# Fitting a minibinder to a Neisseria molybdenum transporter protein

The target is the molybdenum ABC transporter ATP-binding protein from Neisseria.

Target sequence: MKEQTMTPIAALIYRGEGNDELRLLWQAVENWRRQGLRVVGLLNKLDANGNKMRDRTASLTDSREYAIMYDGGCSDDACLLDPHGLAASSEVIREALASPPDILVFNKFGHTESENSGLIEEYAAAVGAGIPVVSLLSEKYLPEWRNFTDGMGTELTGTEDLAAWAAAVAAG

Starting binder sequence: RVMKLFLRLPNYRGRVVDRGDGRAAIVYDMPAELAAEFPADDPDVRIEYLPGGRARLHLIFPEDYSVAEAFYDMFRRWRR

Computed backbone of the complex, before any changes:
């Protein structure tokens, strides 16, 4: 059981493919919205079998889909990001920053963010403003995320942690 | 480095004040040691040192910006 203080910047940590954790985060978003919280951001879609669609990210505000290249690691030839999908993702988050939500969902803190790129400027802006932020985080990037958050991030595992975190930081 | 500063700001209750000149400021009361880490050479940063090792930090931005938009611009300016 963790004893850390709940902070606005949080990550739901996963091992392997993260299908279960993605499903949990979608469920959490729906539950938070039923509680009356405004939740916006980006999150990978699930296919019909409940598995992550690695190249499909949905806007939580309008259900538009954005194609983003794989960001889970390098292939033999490249770690490629689709610049158009990244730019569209950035626009979604920046619009959310102009009208802050109760909870902002970043799809994940992954390879590009661990190298101080991707959506890092948007992430930092939300943190500075105190907007509660949650993202998926592969355990292989946990050291980088801990360094990025200077040890002040909240590490979440499972549904109970998500609910407790939101109650502490979003509802007051 | 910049991120470390941003991470600490939610611990201090910021308040938005209208400056009356088309700009706003978010104002923090914090320990002087922390305030001194902010870039005092930025014209939008004002640090007012107070008795008892305290300081008042003013972060100035256009009045039509949200606080988050202001932090977006500051992060980009300061991340060098």
């Amino acid at each position: 059981m963790k004893e850390q203080t709940m902070t606005p910047i949080a990550a739901l940590i996963y091992r392997g493919e993260g299908n279960d954790e993605l499903r949990l985060l979608w469920q959490a978003v729906e539950n938070w919205r039923r509680q009356g919280l405004r939740v916006v951001g980006l999150l990978n879609k699930l296919d019909a079998n409940g598995n992550k669609m690695r190249d499909r990210t949905a806007s939580l505000t309008d259900s538009r889909e954005y194609a983003i290249m794989y960001d889970g690691g390098c292939s033999d030839d490249a770690c490629l990001l689709d610049p158009h999908g990244l730019a569209a993702s950035s626009e979604v988050i920046r619009e959310a920053l102009a009208s802050p939500p109760d909870i902002l969902v970043f799809n994940k803190f992954g390879h590009t963010e661990s190298e101080n790129s991707g959506l890092i400027e948007e992430y930092a802006a939300a943190v500075g403003a105190g907007i509660p932020v949650v993202s998926l985080l592969s355990e292989k990037y946990l050291p980088e995320w801990r360094n990025f958050t200077d040890g002040m991030g909240t590490e979440l595992t499972g549904t109970e942690d998500l609910a407790a975190w939101a109650a502490a930081v979003a509802a007051g | 480095r910049v991120m470390k500063l941003f991470l600490r700001l939610p611990n201090y209750r910021g308040r938005v004040v209208d400056r009356g000149d088309g700009r706003a400021a978010i104002v923090y009361d914090m320990p002087a040691e922390l305030a001194a880490e902010f870039p005092a050479d930025d014209p939008d940063v004002r640090i007012e040192y107070l008795p008892g090792g305290r300081a008042r930090l003013h972060l100035i931005f256009p009045e039509d910006y949200s606080v988050a938009e202001a932090f977006y611009d500051m992060f980009r300016r300061w991340r060098r």

Structures and outcomes here are computed rather than measured, with each effect drawn from a comparison of predicted interfaces.

## Mutant 1

Problem. What does F to S at position 71, in helix 3, do to the starting binder?

Solution. It is predicted to be very harmful. Binder F71 lies against target A125, G128 and A129, and with S there is no reliable bound arrangement. These small target residues probably offer a shallow nonpolar surface that a ring can cover and a short polar side chain cannot. The starting design stays.

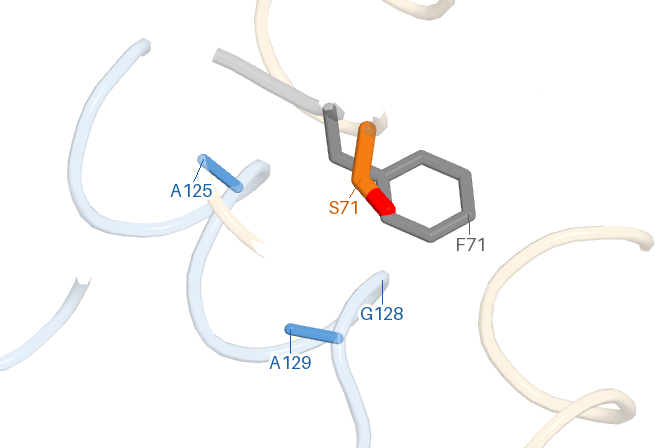
F to S at binder position 71, with the old side chain gray, the new one orange, and target A125, G128 and A129 blue. The close-ups each come from a single predicted structure, whose polar contacts are dashed; some don't hold up in repeat predictions, and the text doesn't count them.

## Mutant 2

Problem. How does P to N at position 10, in helix 1, compare with the starting binder?

Solution. The mutant is predicted to bind more tightly. Binder P10 only grazes target V127 and G130, whereas N10 rests on target P8 and hydrogen bonds to the V127 backbone, plausibly anchoring this part of the helix. Binder K4 also gains a salt bridge with target D150. N10 is carried forward.

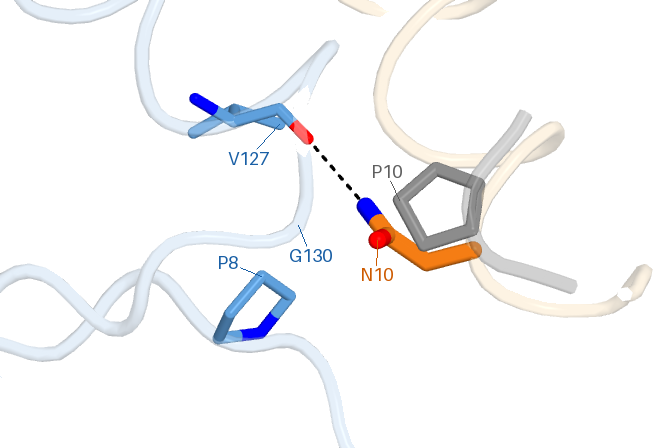
P to N at binder position 10, beside target P8, V127 and G130.

## Mutant 3

Problem. The best design so far receives K to Y at position 4 and L to Y at position 7 in helix 1, plus R to K at position 76 in helix 3. What follows?

Solution. Together they are predicted to destabilize the complex severely. Beforehand, binder K4 and R76 form salt bridges with target D150 and E121 respectively, and binder L7 touches target V127, T149 and M152. The mutant cannot be placed with confidence. Lost charge pairing or crowding by the rings could be responsible, but no replacement is tested alone, and none is kept.

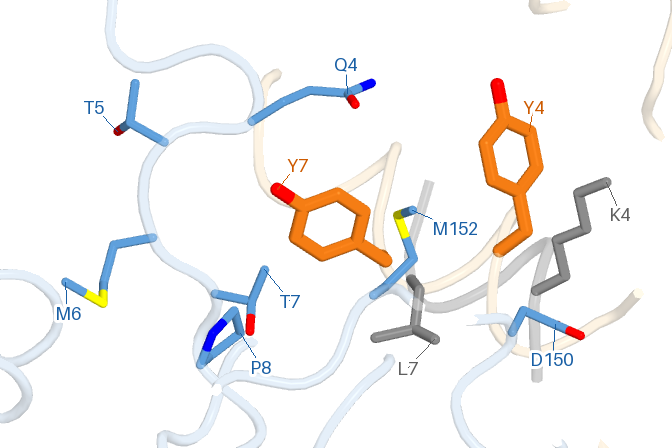
K to Y at binder position 4 and L to Y at position 7, with target residues including T7, P8, D150 and M152.

## Mutant 4

Problem. What is the effect of M to D at position 3, in the binder's helix 1?

Solution. The replacement is predicted to be highly damaging. Binder M3 nestles against target A124, V127 and F148, while the mutant has no dependable binding mode. A carboxylate would probably give up water here without finding a compensating partner. M3 stays.

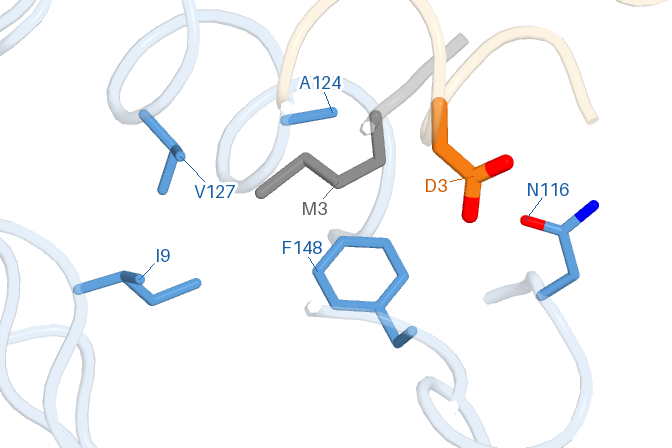
M to D at binder position 3, with target residues including A124, V127 and F148.

## Mutant 5

Problem. How does the binder fare with E to V at position 69, in helix 3?

Solution. It underperforms badly in silico. Binder E69 touches only target A98, yet with V no convincing complex emerges. That contact does not explain so large a loss, though the low helix propensity of V may contribute. E69 is retained.

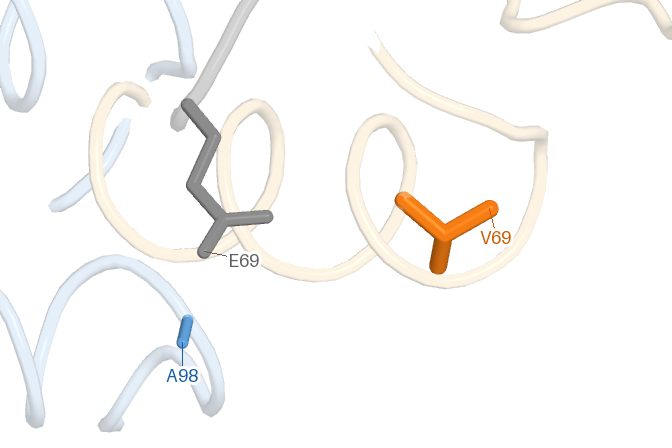
E to V at binder position 69, overlaid on the earlier design's pose near target A98.

## Mutant 6

Problem. What happens with M to V at position 3 of the binder?

Solution. This mutant is predicted to bind more weakly. Binder V3 keeps the contact with target F148 but loses those that M3 makes with target A124 and V127. The penalty is milder than with D, suggesting that nonpolar character preserves binding while length completes the fit. The best design so far keeps M3.

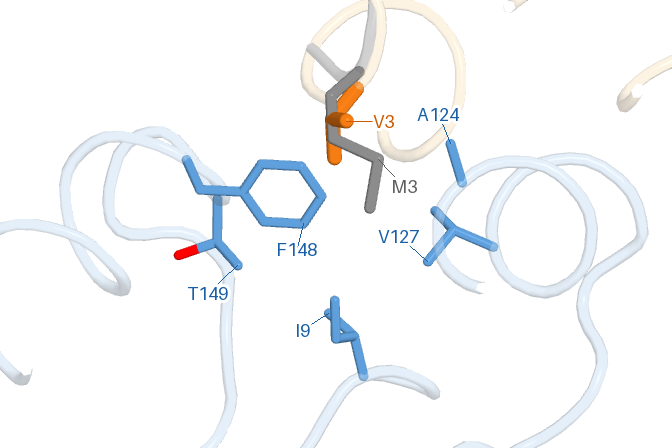
M to V at binder position 3, among target I9, A124, V127, F148 and T149.

## Mutant 7

Problem. The binder takes F to L at position 6 and N to Q at position 11 in helix 1, with F to W at position 71 in helix 3. How does it compare?

Solution. The combination is predicted to be very harmful. In the best design so far, binder F6 covers target A124 and G128, binder F71 covers target A125, G128 and A129, and binder N11 has no lasting contact. The mutant's placement is uncertain. L may cover too little or W may be too bulky, but their effects cannot be separated. All three are dropped.

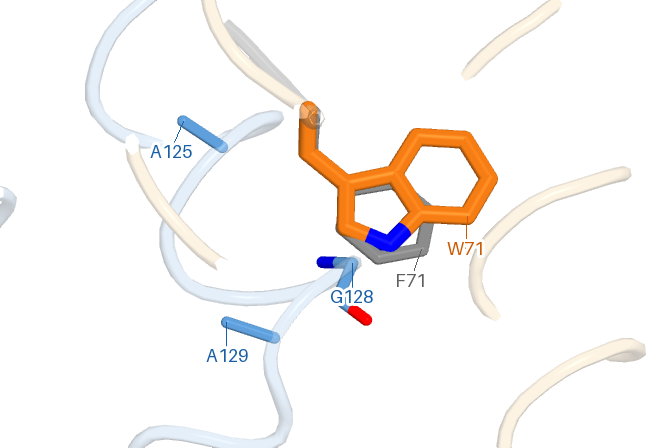
F to W at binder position 71, facing target A125, G128 and A129.

## Mutant 8

Problem. What comes of A to E at position 68, in the binder's helix 3?

Solution. It is predicted to destabilize the complex greatly. Binder A68 sits against target L97, and E leaves no trustworthy bound structure. A spot that suits a methyl group probably lacks both room and polar partners for a longer, charged side chain. A68 remains.

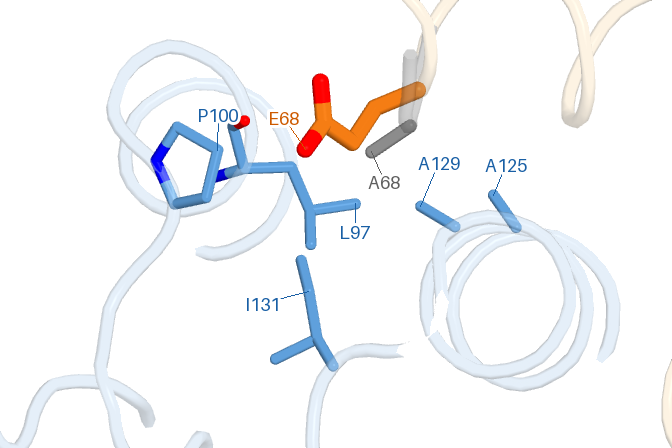
A to E at binder position 68, with target L97, P100, A125, A129 and I131.

## Mutant 9

Problem. How does Y to R at position 72, in helix 3, affect the binder?

Solution. In silico, the mutant outperforms the best design so far by a wide margin. Binder Y72 lies on target R94, E121, E122 and A125. R72 still touches target E121 and A125 and adds salt bridges with E121 and E122, so a positive charge appears to suit this acidic pair.

Elsewhere, binder L7 gains contacts with target P8 and I9, and binder K4 trades its salt bridge with target D150 for a backbone hydrogen bond. Binder S66 loses its hydrogen bond to the target L97 backbone and its contact with target A98. The gain may therefore also reflect a wider adjustment of the interface. R72 is carried forward.

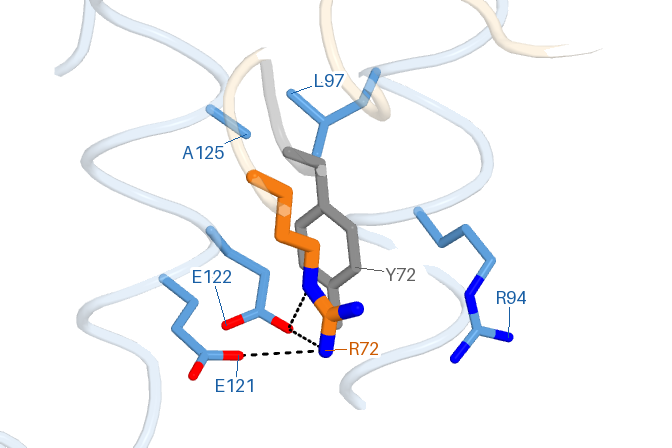
Y to R at binder position 72, near target R94, L97, E121, E122 and A125.

## Mutant 10

Problem. What does K to R at position 4, in the binder's helix 1, change?

Solution. It is predicted to be harmless, with no clear gain. Both side chains touch target D150 and M152, but binder R4 forms a salt bridge with D150 where K4 has a backbone hydrogen bond. These interactions may be of similar worth. K4 stays.

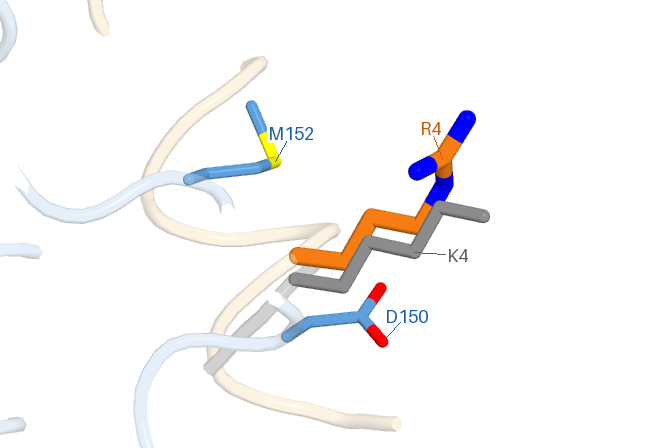
K to R at binder position 4, beside target D150 and M152.

## Mutant 11

Problem. How does the binder respond to M to H at position 3?

Solution. It is predicted to bind far more weakly. The contacts of binder M3 with target A124, V127 and F148 give way to a poorly defined complex. H is more rigid and polar, and together with D and V it suggests that this patch prefers a long, flexible, nonpolar side chain. M3 is kept.

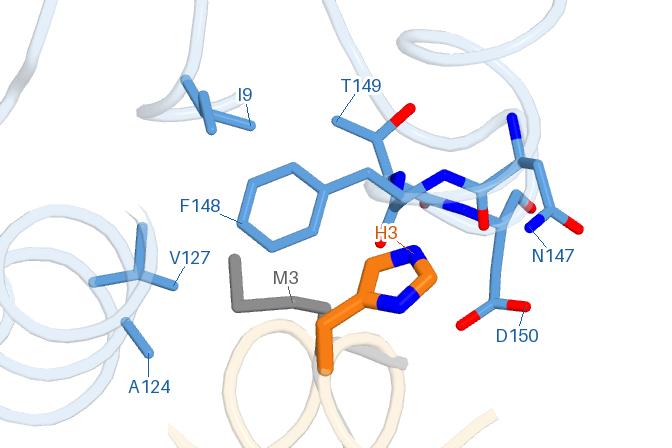
M to H at binder position 3, overlaid on the earlier design's pose, with target residues including A124, V127 and F148.

## Mutant 12

Problem. What results from F to Q at position 71 of the binder?

Solution. The replacement is predicted to be severely damaging. Binder F71 now rests on target G128 and A129, and the mutant finds no reliable fit. Q is longer than S yet also fares poorly, so the nonpolar ring probably matters more than reach alone. F71 stays.

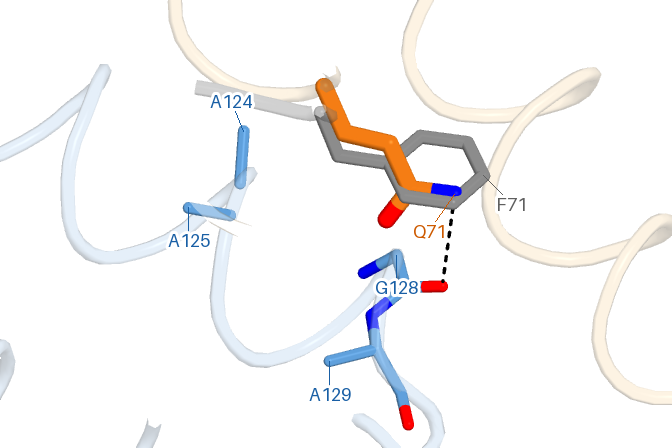
F to Q at binder position 71, facing target A124, A125, G128 and A129.

## Mutant 13

Problem. What is the effect of R to S at position 1, in the binder's opening loop?

Solution. It is predicted to be helpful. Either residue merely brushes target D150, and binder K4 loses its backbone hydrogen bond to that same residue. The contacts do not explain the gain. S1 joins the best design so far.

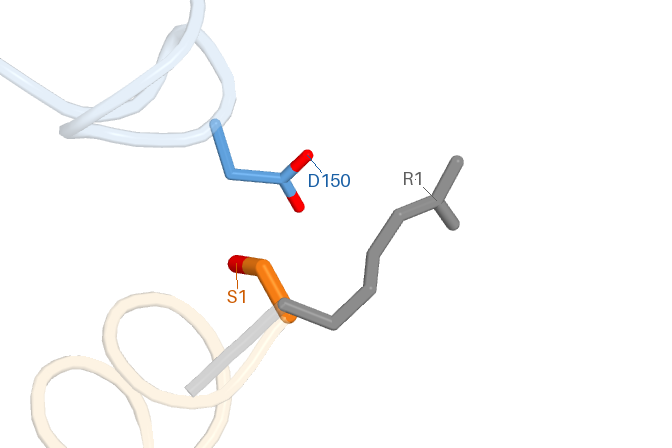
R to S at binder position 1, near target D150.

## Mutant 14

Problem. How does the binder fare with F to K at position 75, in helix 3?

Solution. It underperforms heavily in silico. Binder F75 presses against target I120, E121 and A124, whereas the mutant has no well-supported placement. Although K could in principle pair with target E121, this site seems to need broad nonpolar packing. F75 is retained.

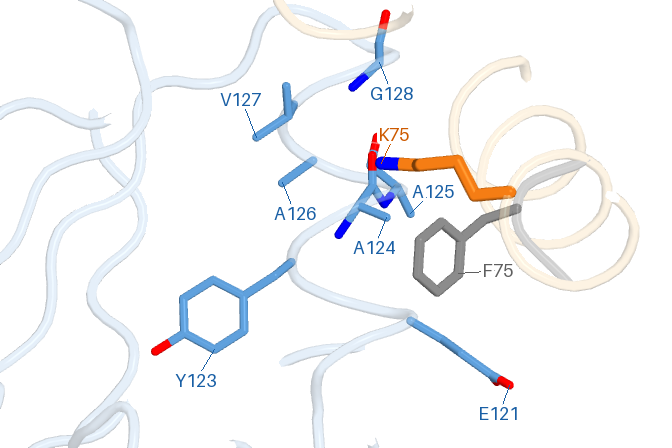
F to K at binder position 75, overlaid on the earlier design's pose, with target residues including E121 and A124.

## Mutant 15

Problem. The binder receives K to R at position 4 and L to I at position 7 in helix 1, plus R to M at position 54 in strand 4. What follows?

Solution. The set is predicted to be advantageous. Binder K4 touches only target D150 by now, and R4 adds a salt bridge with it and a contact with target M152. Binder I7 keeps target I9 and M152 as neighbours but exchanges P8 and V127 for T7 and T149. Position 54 makes no consistent target contact either way. Binder R8 gains a contact with target M152, while binder R72 loses its salt bridge with target E122.

Repacking around target M152 may help, but no single replacement can take the credit, and R4 alone makes little difference in mutant 10. All three are kept.

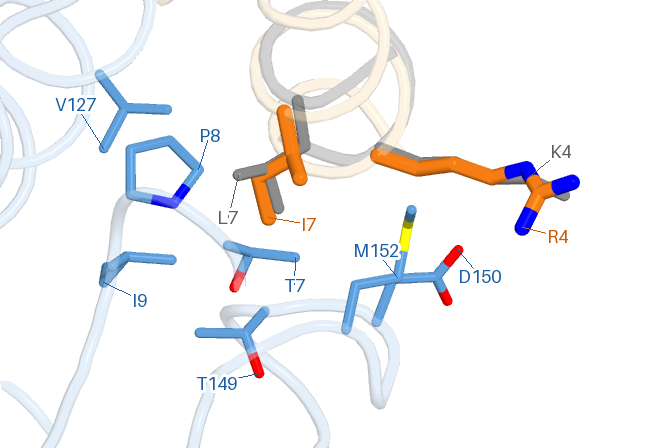
K to R at binder position 4 and L to I at position 7, with target T7, P8, I9, V127, T149, D150 and M152.

## The overall best design

Mutant 15 is the best overall and is predicted to bind far more tightly than the start. It carries the replacements S1, R4, I7, N10, M54 and R72.

Final binder sequence: SVMRLFIRLNNYRGRVVDRGDGRAAIVYDMPAELAAEFPADDPDVRIEYLPGGMARLHLIFPEDYSVAEAFRDMFRRWRR

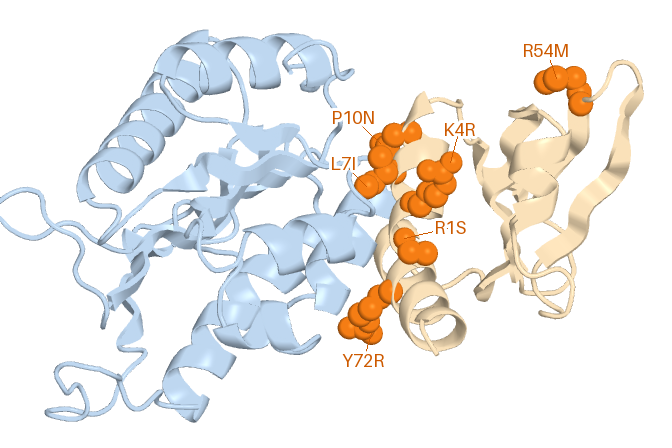
The whole final complex, with the target pale blue, the binder pale orange, and side chains that differ from the start as orange spheres.

## What this target wants from a binder

The predictions favor a nonpolar core supplied by binder helices 1 and 3. A long, flexible M3 reaches target A124, V127 and F148. The rings of binder F6, F71 and F75 cover the target helix from I120 to A129, although F6 is never tested alone. A small binder A68 fits against target L97, and an aliphatic I or L at position 7 meets target I9 and M152.

Around this core, they favor N at binder position 10 for the target V127 backbone, K or R at position 4 near target D150, and R at position 72 near target E121, which also pairs with binder R76 and R79.

They disfavor polar or charged replacements at binder positions 3, 68, 71 and 75, a shorter side chain at position 3, and V at position 69.